Engineer: The nanobody covers a helix face and neighbouring loops and strands on a putative bacterial pterin-4-alpha-carbinolamine dehydratase, a surface mixing charged and hydrophobic side chains.

The target sequence is: MEKMKELDNNWIFEENSLKRNFMFEDFNEAFDFMQKIAIEAEKINHHPSWSNTYNKLEIILTTHDTGGISELDFKLAKKIDSIFINK

The starting binder is: QVQLQESGGGLVQAGGSLRLSCAASGTISSIDISGWYRQAPGKEREFVAAILSNGQRLYADSVKGRFTISRDNAKNTVYLQMNSLKPEDTAVYYCAVLRDTEDGNDLDDYWGQGTQVTVSS

Predicted complex (target, then binder):
Amino acid sequence: MEKMKELDNNWIFEENSLKRNFMFEDFNEAFDFMQKIAIEAEKINHHPSWSNTYNKLEIILTTHDTGGISELDFKLAKKIDSIFINK
Amino acid sequence: QVQLQESGGGLVQAGGSLRLSCAASGTISSIDISGWYRQAPGKEREFVAAILSNGQRLYADSVKGRFTISRDNAKNTVYLQMNSLKPEDTAVYYCAVLRDTEDGNDLDDYWGQGTQVTVSS
Repeated sequence: MEKMKELDNNWIFEENSLKRNFMFEDFNEAFDFMQKIAIEAEKINHHPSWSNTYNKLEIILTTHDTGGISELDFKLAKKIDSIFINK
Repeated sequence: QVQLQESGGGLVQAGGSLRLSCAASGTISSIDISGWYRQAPGKEREFVAAILSNGQRLYADSVKGRFTISRDNAKNTVYLQMNSLKPEDTAVYYCAVLRDTEDGNDLDDYWGQGTQVTVSS
């Protein structure tokens, strides 16, 4: 199964961060997605910086203490993409 | 499984150059994310450079223009060419490979043991 290319196509590297925007039908769908991400973020003790307005969600992944990307940012991005595909 | 071993570190004068190599015991696939990280004494490990599966190369701001990451799939080797070295580049440099898990829902990470780079003034 080749899922790696989707990560590179879905996320934009900008300002030492991985960024992706999502749009849903309504707030409930956006929030349900965020709740699933939160579960995974807690498991790896690594959390997104994100902004939600109604059905729009912007996710920014970075490791603040290192001043940039870490392996955890890639791992969380992959998990977020997996959750999105399987919703 | 991938086992990674870095080499090419050492002592160099400021302004000098070094080329780090990261040899893999297994195959490094073009779809893996390959990268370099470094850790100076008393600091957290920080990102240096990566090659994404689509071939895009990413660099930390502190090394952009001075360092170049490359990958030779035939040799299962990832390189970091470090030019115009500064004392603040002194650190242990680690190679890492991130690979899809079998179910495609996560990334496994594989790390080398690290190689010391020391830049003297």

How should I read the results?

Analyst: Every structure and outcome here is a computed prediction, unverified by experiment. Numbering runs sequentially along each chain, without an antibody scheme. Each step swaps binder residues in the baseline, the best design so far.

Engineer: Would L98M, L107F and D109P, all in CDR3, make predicted binding weaker or stronger?

Analyst: Much weaker, most likely. In the baseline, both leucines lie against target F74, and D109 pairs with target K75. Proline removes that charge and constrains the backbone, but the variant has no reliable placement, so the cause is uncertain.

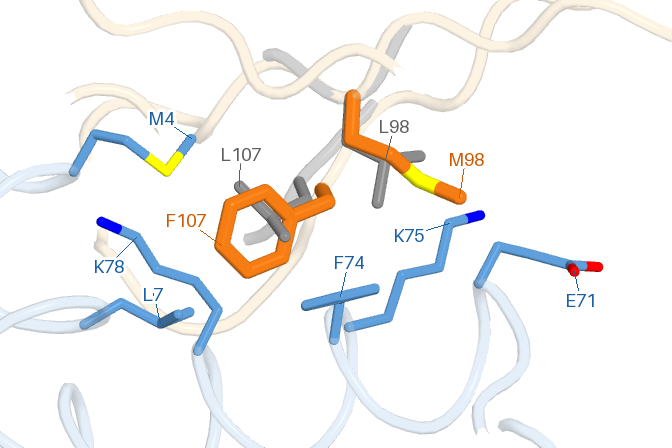
L107F and L98M overlaid on the baseline pose near target E71, F74 and K75, with old side chains gray, new ones orange and target residues blue. Each close-up shows one of several predicted models, with close polar atoms joined by dashes; the description keeps to bonds found in a majority of the models.

Engineer: Do S53M and N54I in CDR2, with D100G in CDR3, cost us anything?

Analyst: Yes, a large predicted loss, with no convincing complex. S53 and N54 hydrogen-bond to target D8, and D100 forms a salt bridge with target K78. Greasy side chains plausibly suit that aspartate poorly, and glycine cannot keep the bridge.

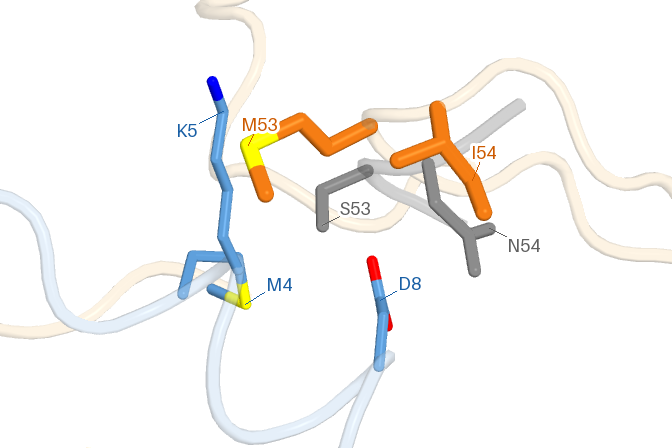
S53M and N54I overlaid on the baseline pose near target M4, K5 and D8.

Engineer: Is the version with N54S, R99I and N105D predicted to be a better binder?

Analyst: No, they're predicted to be on par. Serine still hydrogen-bonds to target D8, and position 99 makes no lasting contact either way. D105 trades a hydrogen bond to target S82 for a salt bridge with K79, perhaps an even exchange. The baseline stays.

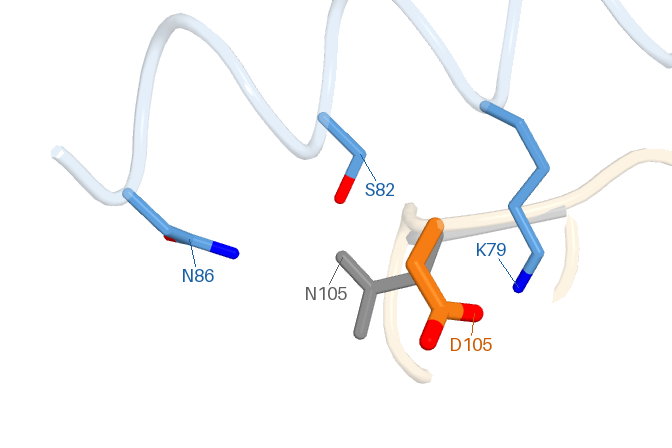
N105D beside target K79, S82 and N86.

Engineer: Do G104E and D109Q in CDR3 represent an improvement?

Analyst: No, a severe predicted regression, without a dependable pose. G104 only grazes the target, though the loop may need its flexibility. Glutamine relieves the like-charge clash of D109 with target E71 but gives up the K75 salt bridge.

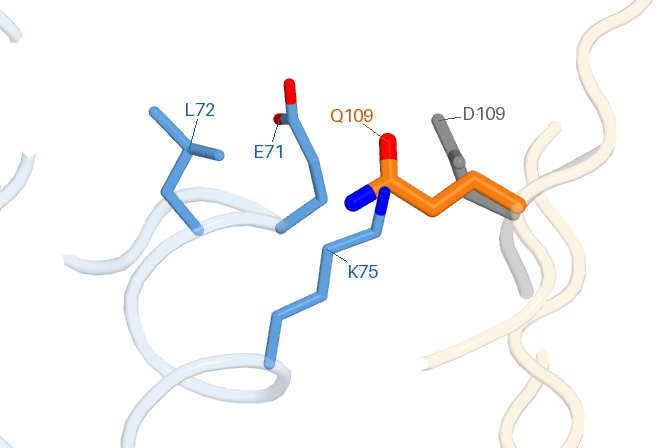
D109Q overlaid on the baseline pose near target E71 and K75.

Engineer: With L52R and R57I in CDR2, plus L98F, is the variant predicted to bind weaker or stronger?

Analyst: Stronger, most likely, and this becomes the baseline. L52 rested against target D8 and F74; arginine hydrogen-bonds to the backbone of L7, D8 and W11 and meets F13. Its long, donor-rich side chain seems suited to exposed carbonyls. F98 keeps contact with target E71 and F74, while I57 just brushes F13.

The pose shifts too: binder D32 and Y37 gain hydrogen bonds to the target backbone, and N54 leaves target D8. No single swap can claim the gain.

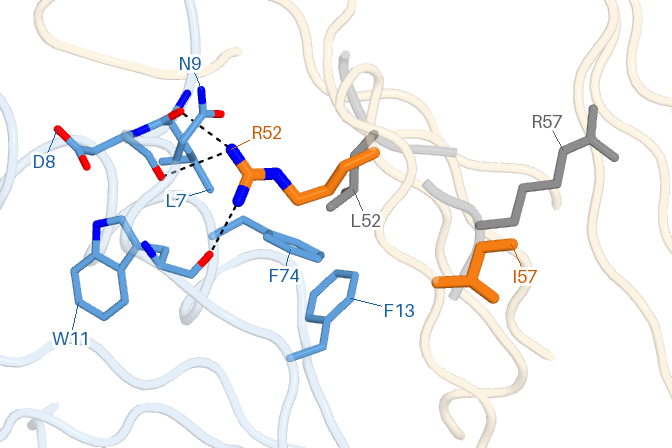
L52R and R57I near target L7, D8, W11 and F13.

Engineer: Is there a cost to R52F, Q56N and N105D?

Analyst: Yes, a heavy one in the model. F52 lies against target L7, D8 and F74, but its ring cannot make arginine's hydrogen bonds. The shorter N56 loses glutamine's bonds to the backbone of target W11 and F13, and D105 loses its bond to S82. Backbone recognition appears to matter here.

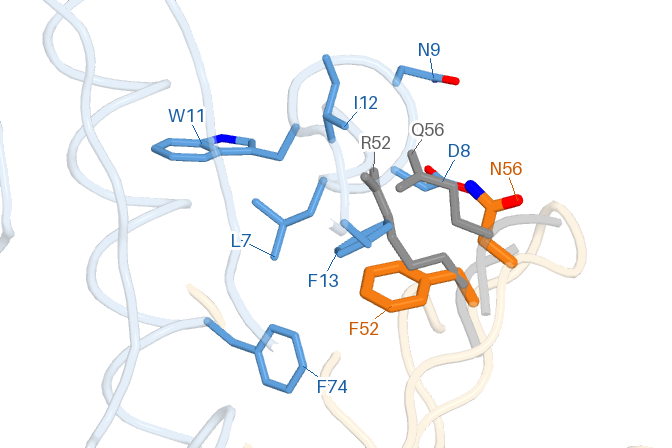
R52F and Q56N near target L7, D8, W11 and F13.

Engineer: Are S30T and D32K in CDR1, with N54S, expected to make a better binder?

Analyst: No, a far poorer one is predicted. D32 sits near a like charge, target E6, yet it also hydrogen-bonds to the L7 backbone; lysine finds no stable partner. S54 loses the bond to target N9, and position 30 stays out of contact. Reversing an awkward charge may sacrifice something more useful.

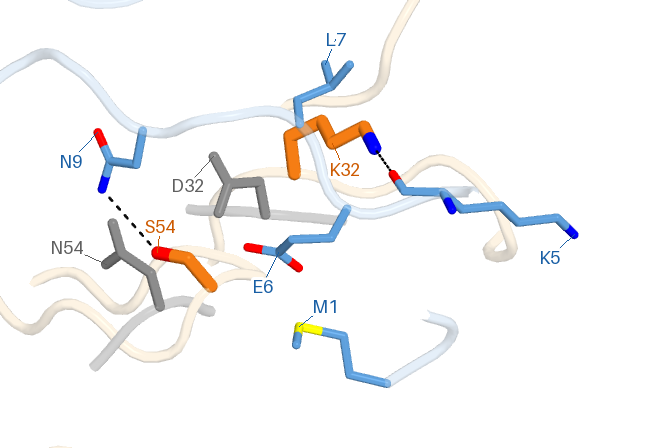
D32K and N54S near target E6, L7 and N9.

Engineer: Are I33V, D100H and L107I an improvement?

Analyst: No, a steep predicted decline, and the binder cannot be placed reliably. I33 in CDR1 covers target L7 and F74, while L107 fits against F74, K75 and K78. Shortening one and rebranching the other may loosen that fit, and histidine gives up the charge that pairs with K78.

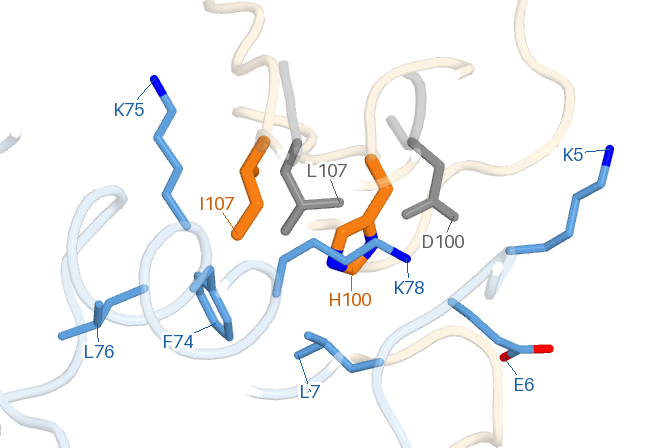
L107I and D100H overlaid on the baseline pose near target F74, K75 and K78.

Engineer: Is modelled binding weaker or stronger with I33W and F98N?

Analyst: Much weaker, most likely, with no trustworthy pose. Both original residues touch target F74. Tryptophan may crowd that hydrophobic patch, while asparagine offers it a small polar group in place of a ring.

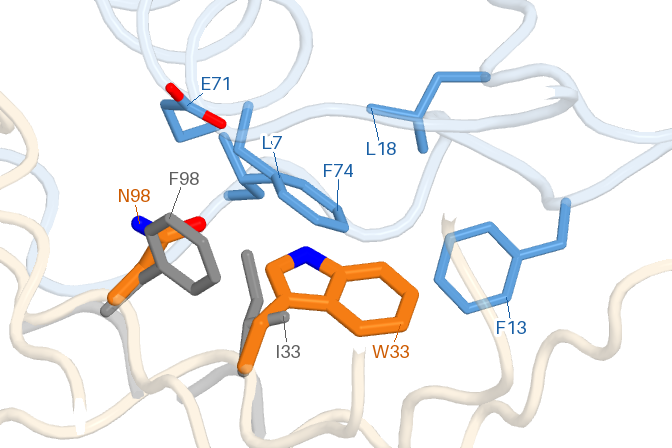
I33W and F98N overlaid on the baseline pose near target L7, E71 and F74.

Engineer: Do Q56K and R99I cost us any computed binding?

Analyst: Yes, the predicted loss is large, and no clear complex emerges. Q56 bonds to the backbone of target W11 and F13 through an amide that both donates and accepts; lysine only donates. R99I appeared harmless earlier, which makes Q56K the likelier cause, though the baseline has changed since.

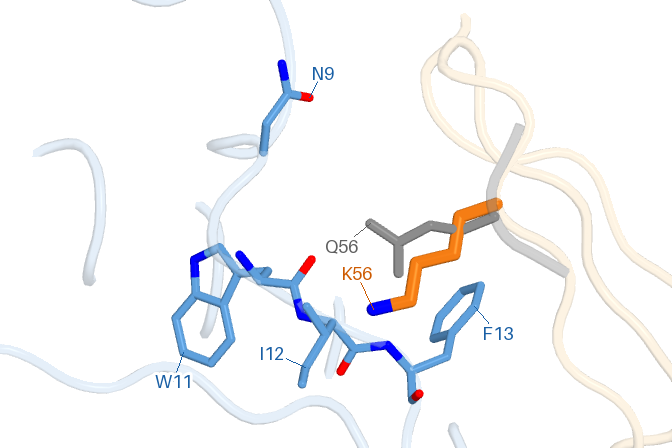
Q56K overlaid on the baseline pose near target W11, I12 and F13.

Engineer: Is the binder predicted to be better with Y59S, D103N and L107T?

Analyst: No, it is expected to be far poorer, and its placement is unresolved. Y59 and D103 only skim the target. L107 lies against target F74 and the carbon chains of K75 and K78, which a small, polar threonine would probably cover less well.

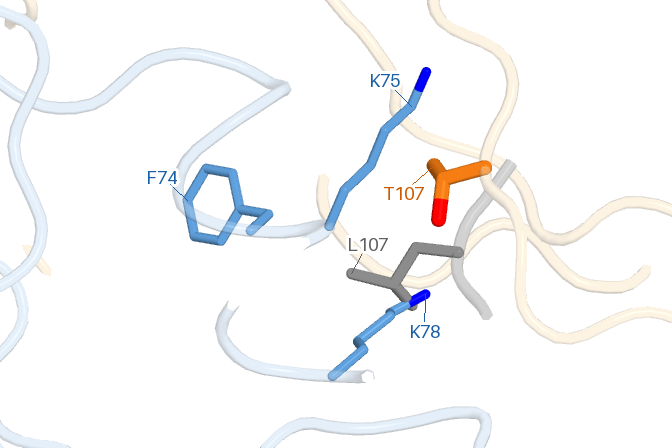
L107T with target F74, K75 and K78.

Engineer: Do R52V, D106Q and L107W improve things?

Analyst: No, the model shows a major regression and no settled pose. Valine cannot supply the hydrogen bonds R52 makes to the target backbone, glutamine forfeits the D106 salt bridge with target K79, and tryptophan may overfill leucine's space.

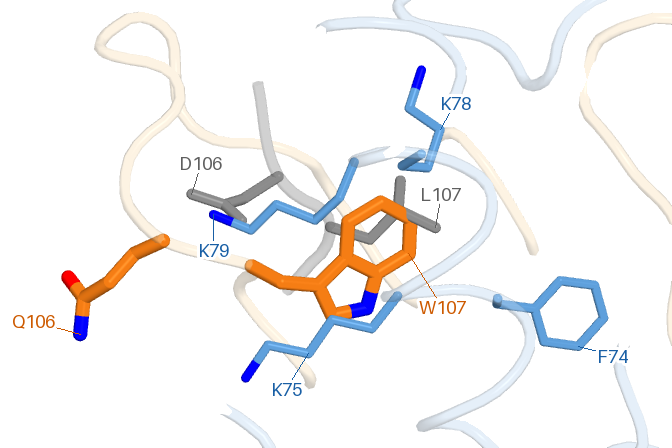
L107W and D106Q with target F74, K75, K78 and K79.

Engineer: Would S29G in CDR1 and L58M in CDR2 weaken or strengthen predicted binding?

Analyst: Strengthen it, most likely, so both join the baseline. L58 touched target F13, N16 and I69; the flexible methionine spans F13 and F74, and may suit those rings better. Position 29 stays off the interface. However, binder R52 and Q56 lose their hold on F13, so contacts only partly explain the gain.

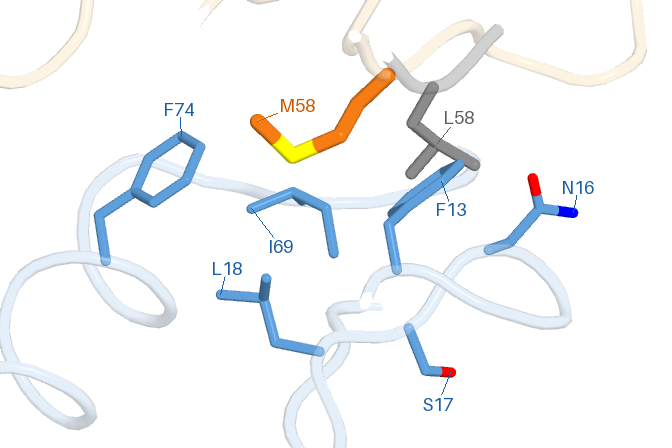
L58M among target F13, N16, I69 and F74.

Engineer: Do we lose anything with A50E and F98M?

Analyst: Yes, a great deal of predicted binding, along with any credible pose. A50 in CDR2 sits at the edge of target F74, where glutamate could bury a charge. Methionine at 98 removes a rigid ring from against target E71 and F74.

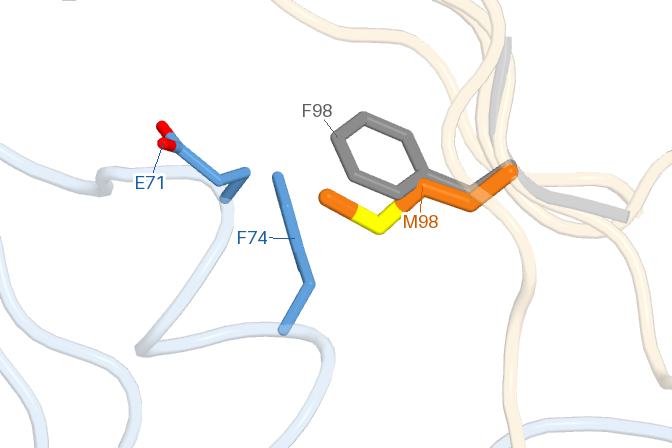
F98M overlaid on the baseline pose beside target E71 and F74.

Engineer: Are S53G, Y59D and D109T expected to give a better binder?

Analyst: Yes, it's predicted to be better, and all three carry forward. T109 gives up the salt bridge with target K75 but hydrogen-bonds to E71, an acid that should welcome a hydroxyl more than another acid. G53 makes a backbone hydrogen bond to target E6, which serine only grazed, and position 59 remains peripheral. Binder R52 also gains a salt bridge with E6 as D32 withdraws. The credit belongs to the set.

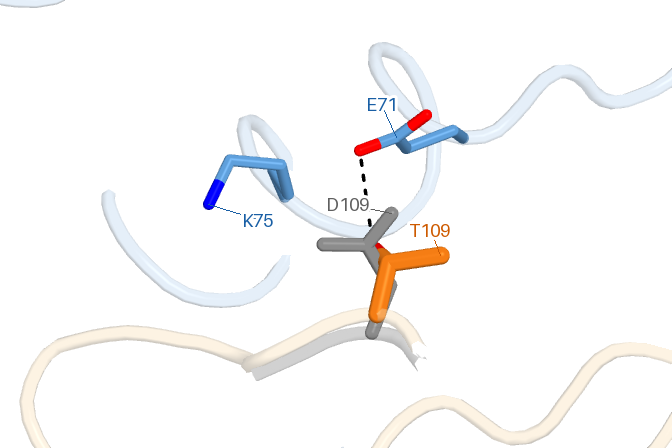
D109T beside target E71 and K75.

Engineer: Are F98I, G104W and N105R an improvement?

Analyst: No, a sharp predicted setback, with no dependable placement. G104 and N105 now both hydrogen-bond to target S82. Bulky replacements may disrupt that close approach, with arginine bringing positive charge near target K79. Isoleucine also removes the ring beside target F74.

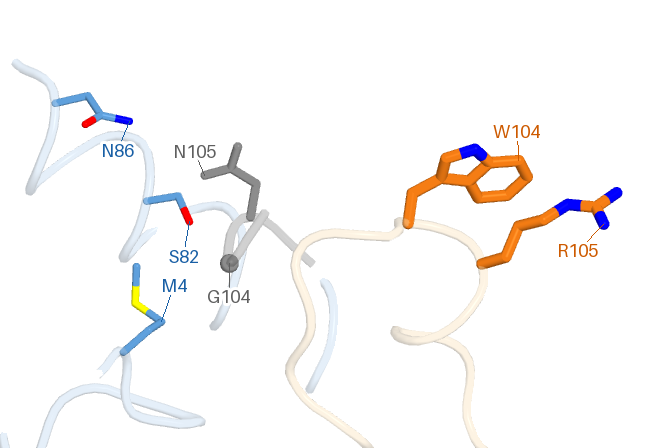
G104W and N105R overlaid on the baseline pose near target S82 and N86.

Engineer: Is the variant with D100L and L107A predicted to bind weaker or stronger?

Analyst: Far weaker, most likely, and the pose is undetermined. D100 links target K78 and the E6 backbone through polar bonds that leucine's side chain cannot make. Alanine probably leaves a gap where L107 meets target F74, K75 and K78.

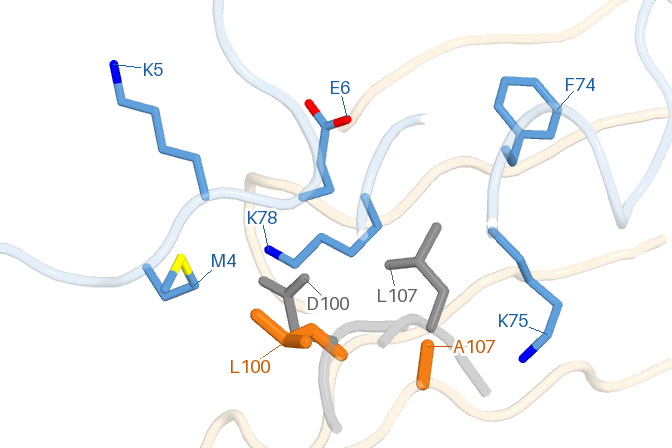
D100L and L107A overlaid on the baseline pose near target E6, F74 and K78.

Engineer: Do D59G, D106E and T109L carry a cost?

Analyst: Yes, a large computed loss, with no convincing arrangement. D106 bridges target K75 and K79; glutamate keeps the charge but may overshoot. Leucine lacks the hydroxyl T109 offers target E71, while D59 has little contact to lose.

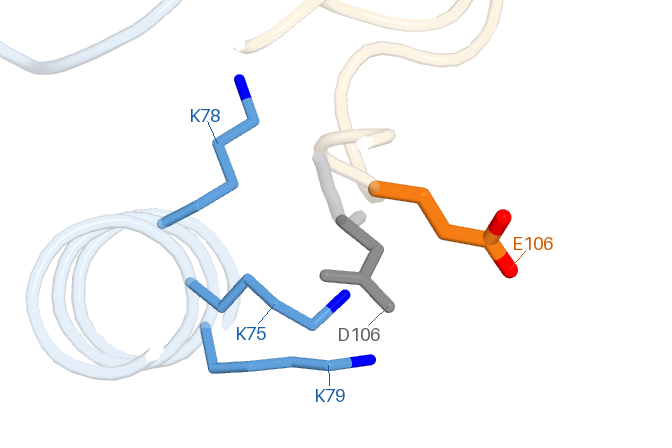
D106E overlaid on the baseline pose near target K75, K78 and K79.

Engineer: Which design comes out best overall?

Analyst: The one carrying S29G, L52R, S53G, R57I, L58M, Y59D, L98F and D109T. It is predicted to bind far better than the start, with a confidently modelled interface.

Its sequence is: QVQLQESGGGLVQAGGSLRLSCAASGTIGSIDISGWYRQAPGKEREFVAAIRGNGQIMDADSVKGRFTISRDNAKNTVYLQMNSLKPEDTAVYYCAVFRDTEDGNDLDTYWGQGTQVTVSS

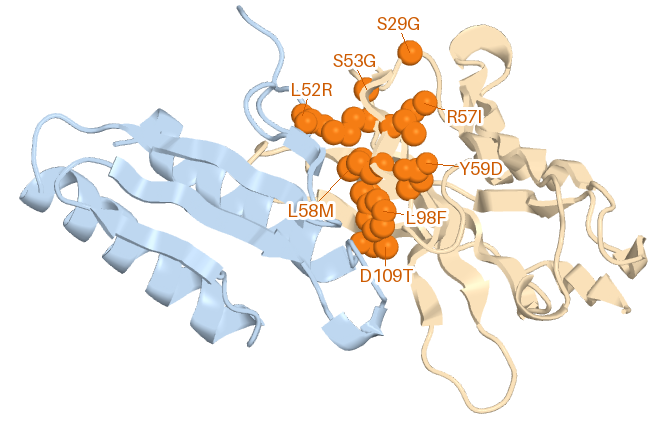
The final complex, with the target pale blue, the binder pale orange and side chains that differ from the start as orange spheres.

Engineer: So what does this target want from a binder?

Analyst: The predictions favor a hydrophobic centre, with binder I33, M58, F98 and L107 around target F74. Beside it, they favor long hydrogen-bonding side chains, R52 and Q56, along the target backbone from L7 to W11. On the helix, they favor aspartates at 100 and 106 for the lysines, a hydroxyl at 109 for E71, and compact G104 and N105 by S82. Framework Y37 and F47 hold the target loop from T66 to I69.

Since swaps came in groups, individual preferences are inferences. The predictions argue against resizing L107, putting polar groups into the hydrophobic centre, removing the acids that face the lysines, and replacing R52 with a side chain that cannot hydrogen-bond.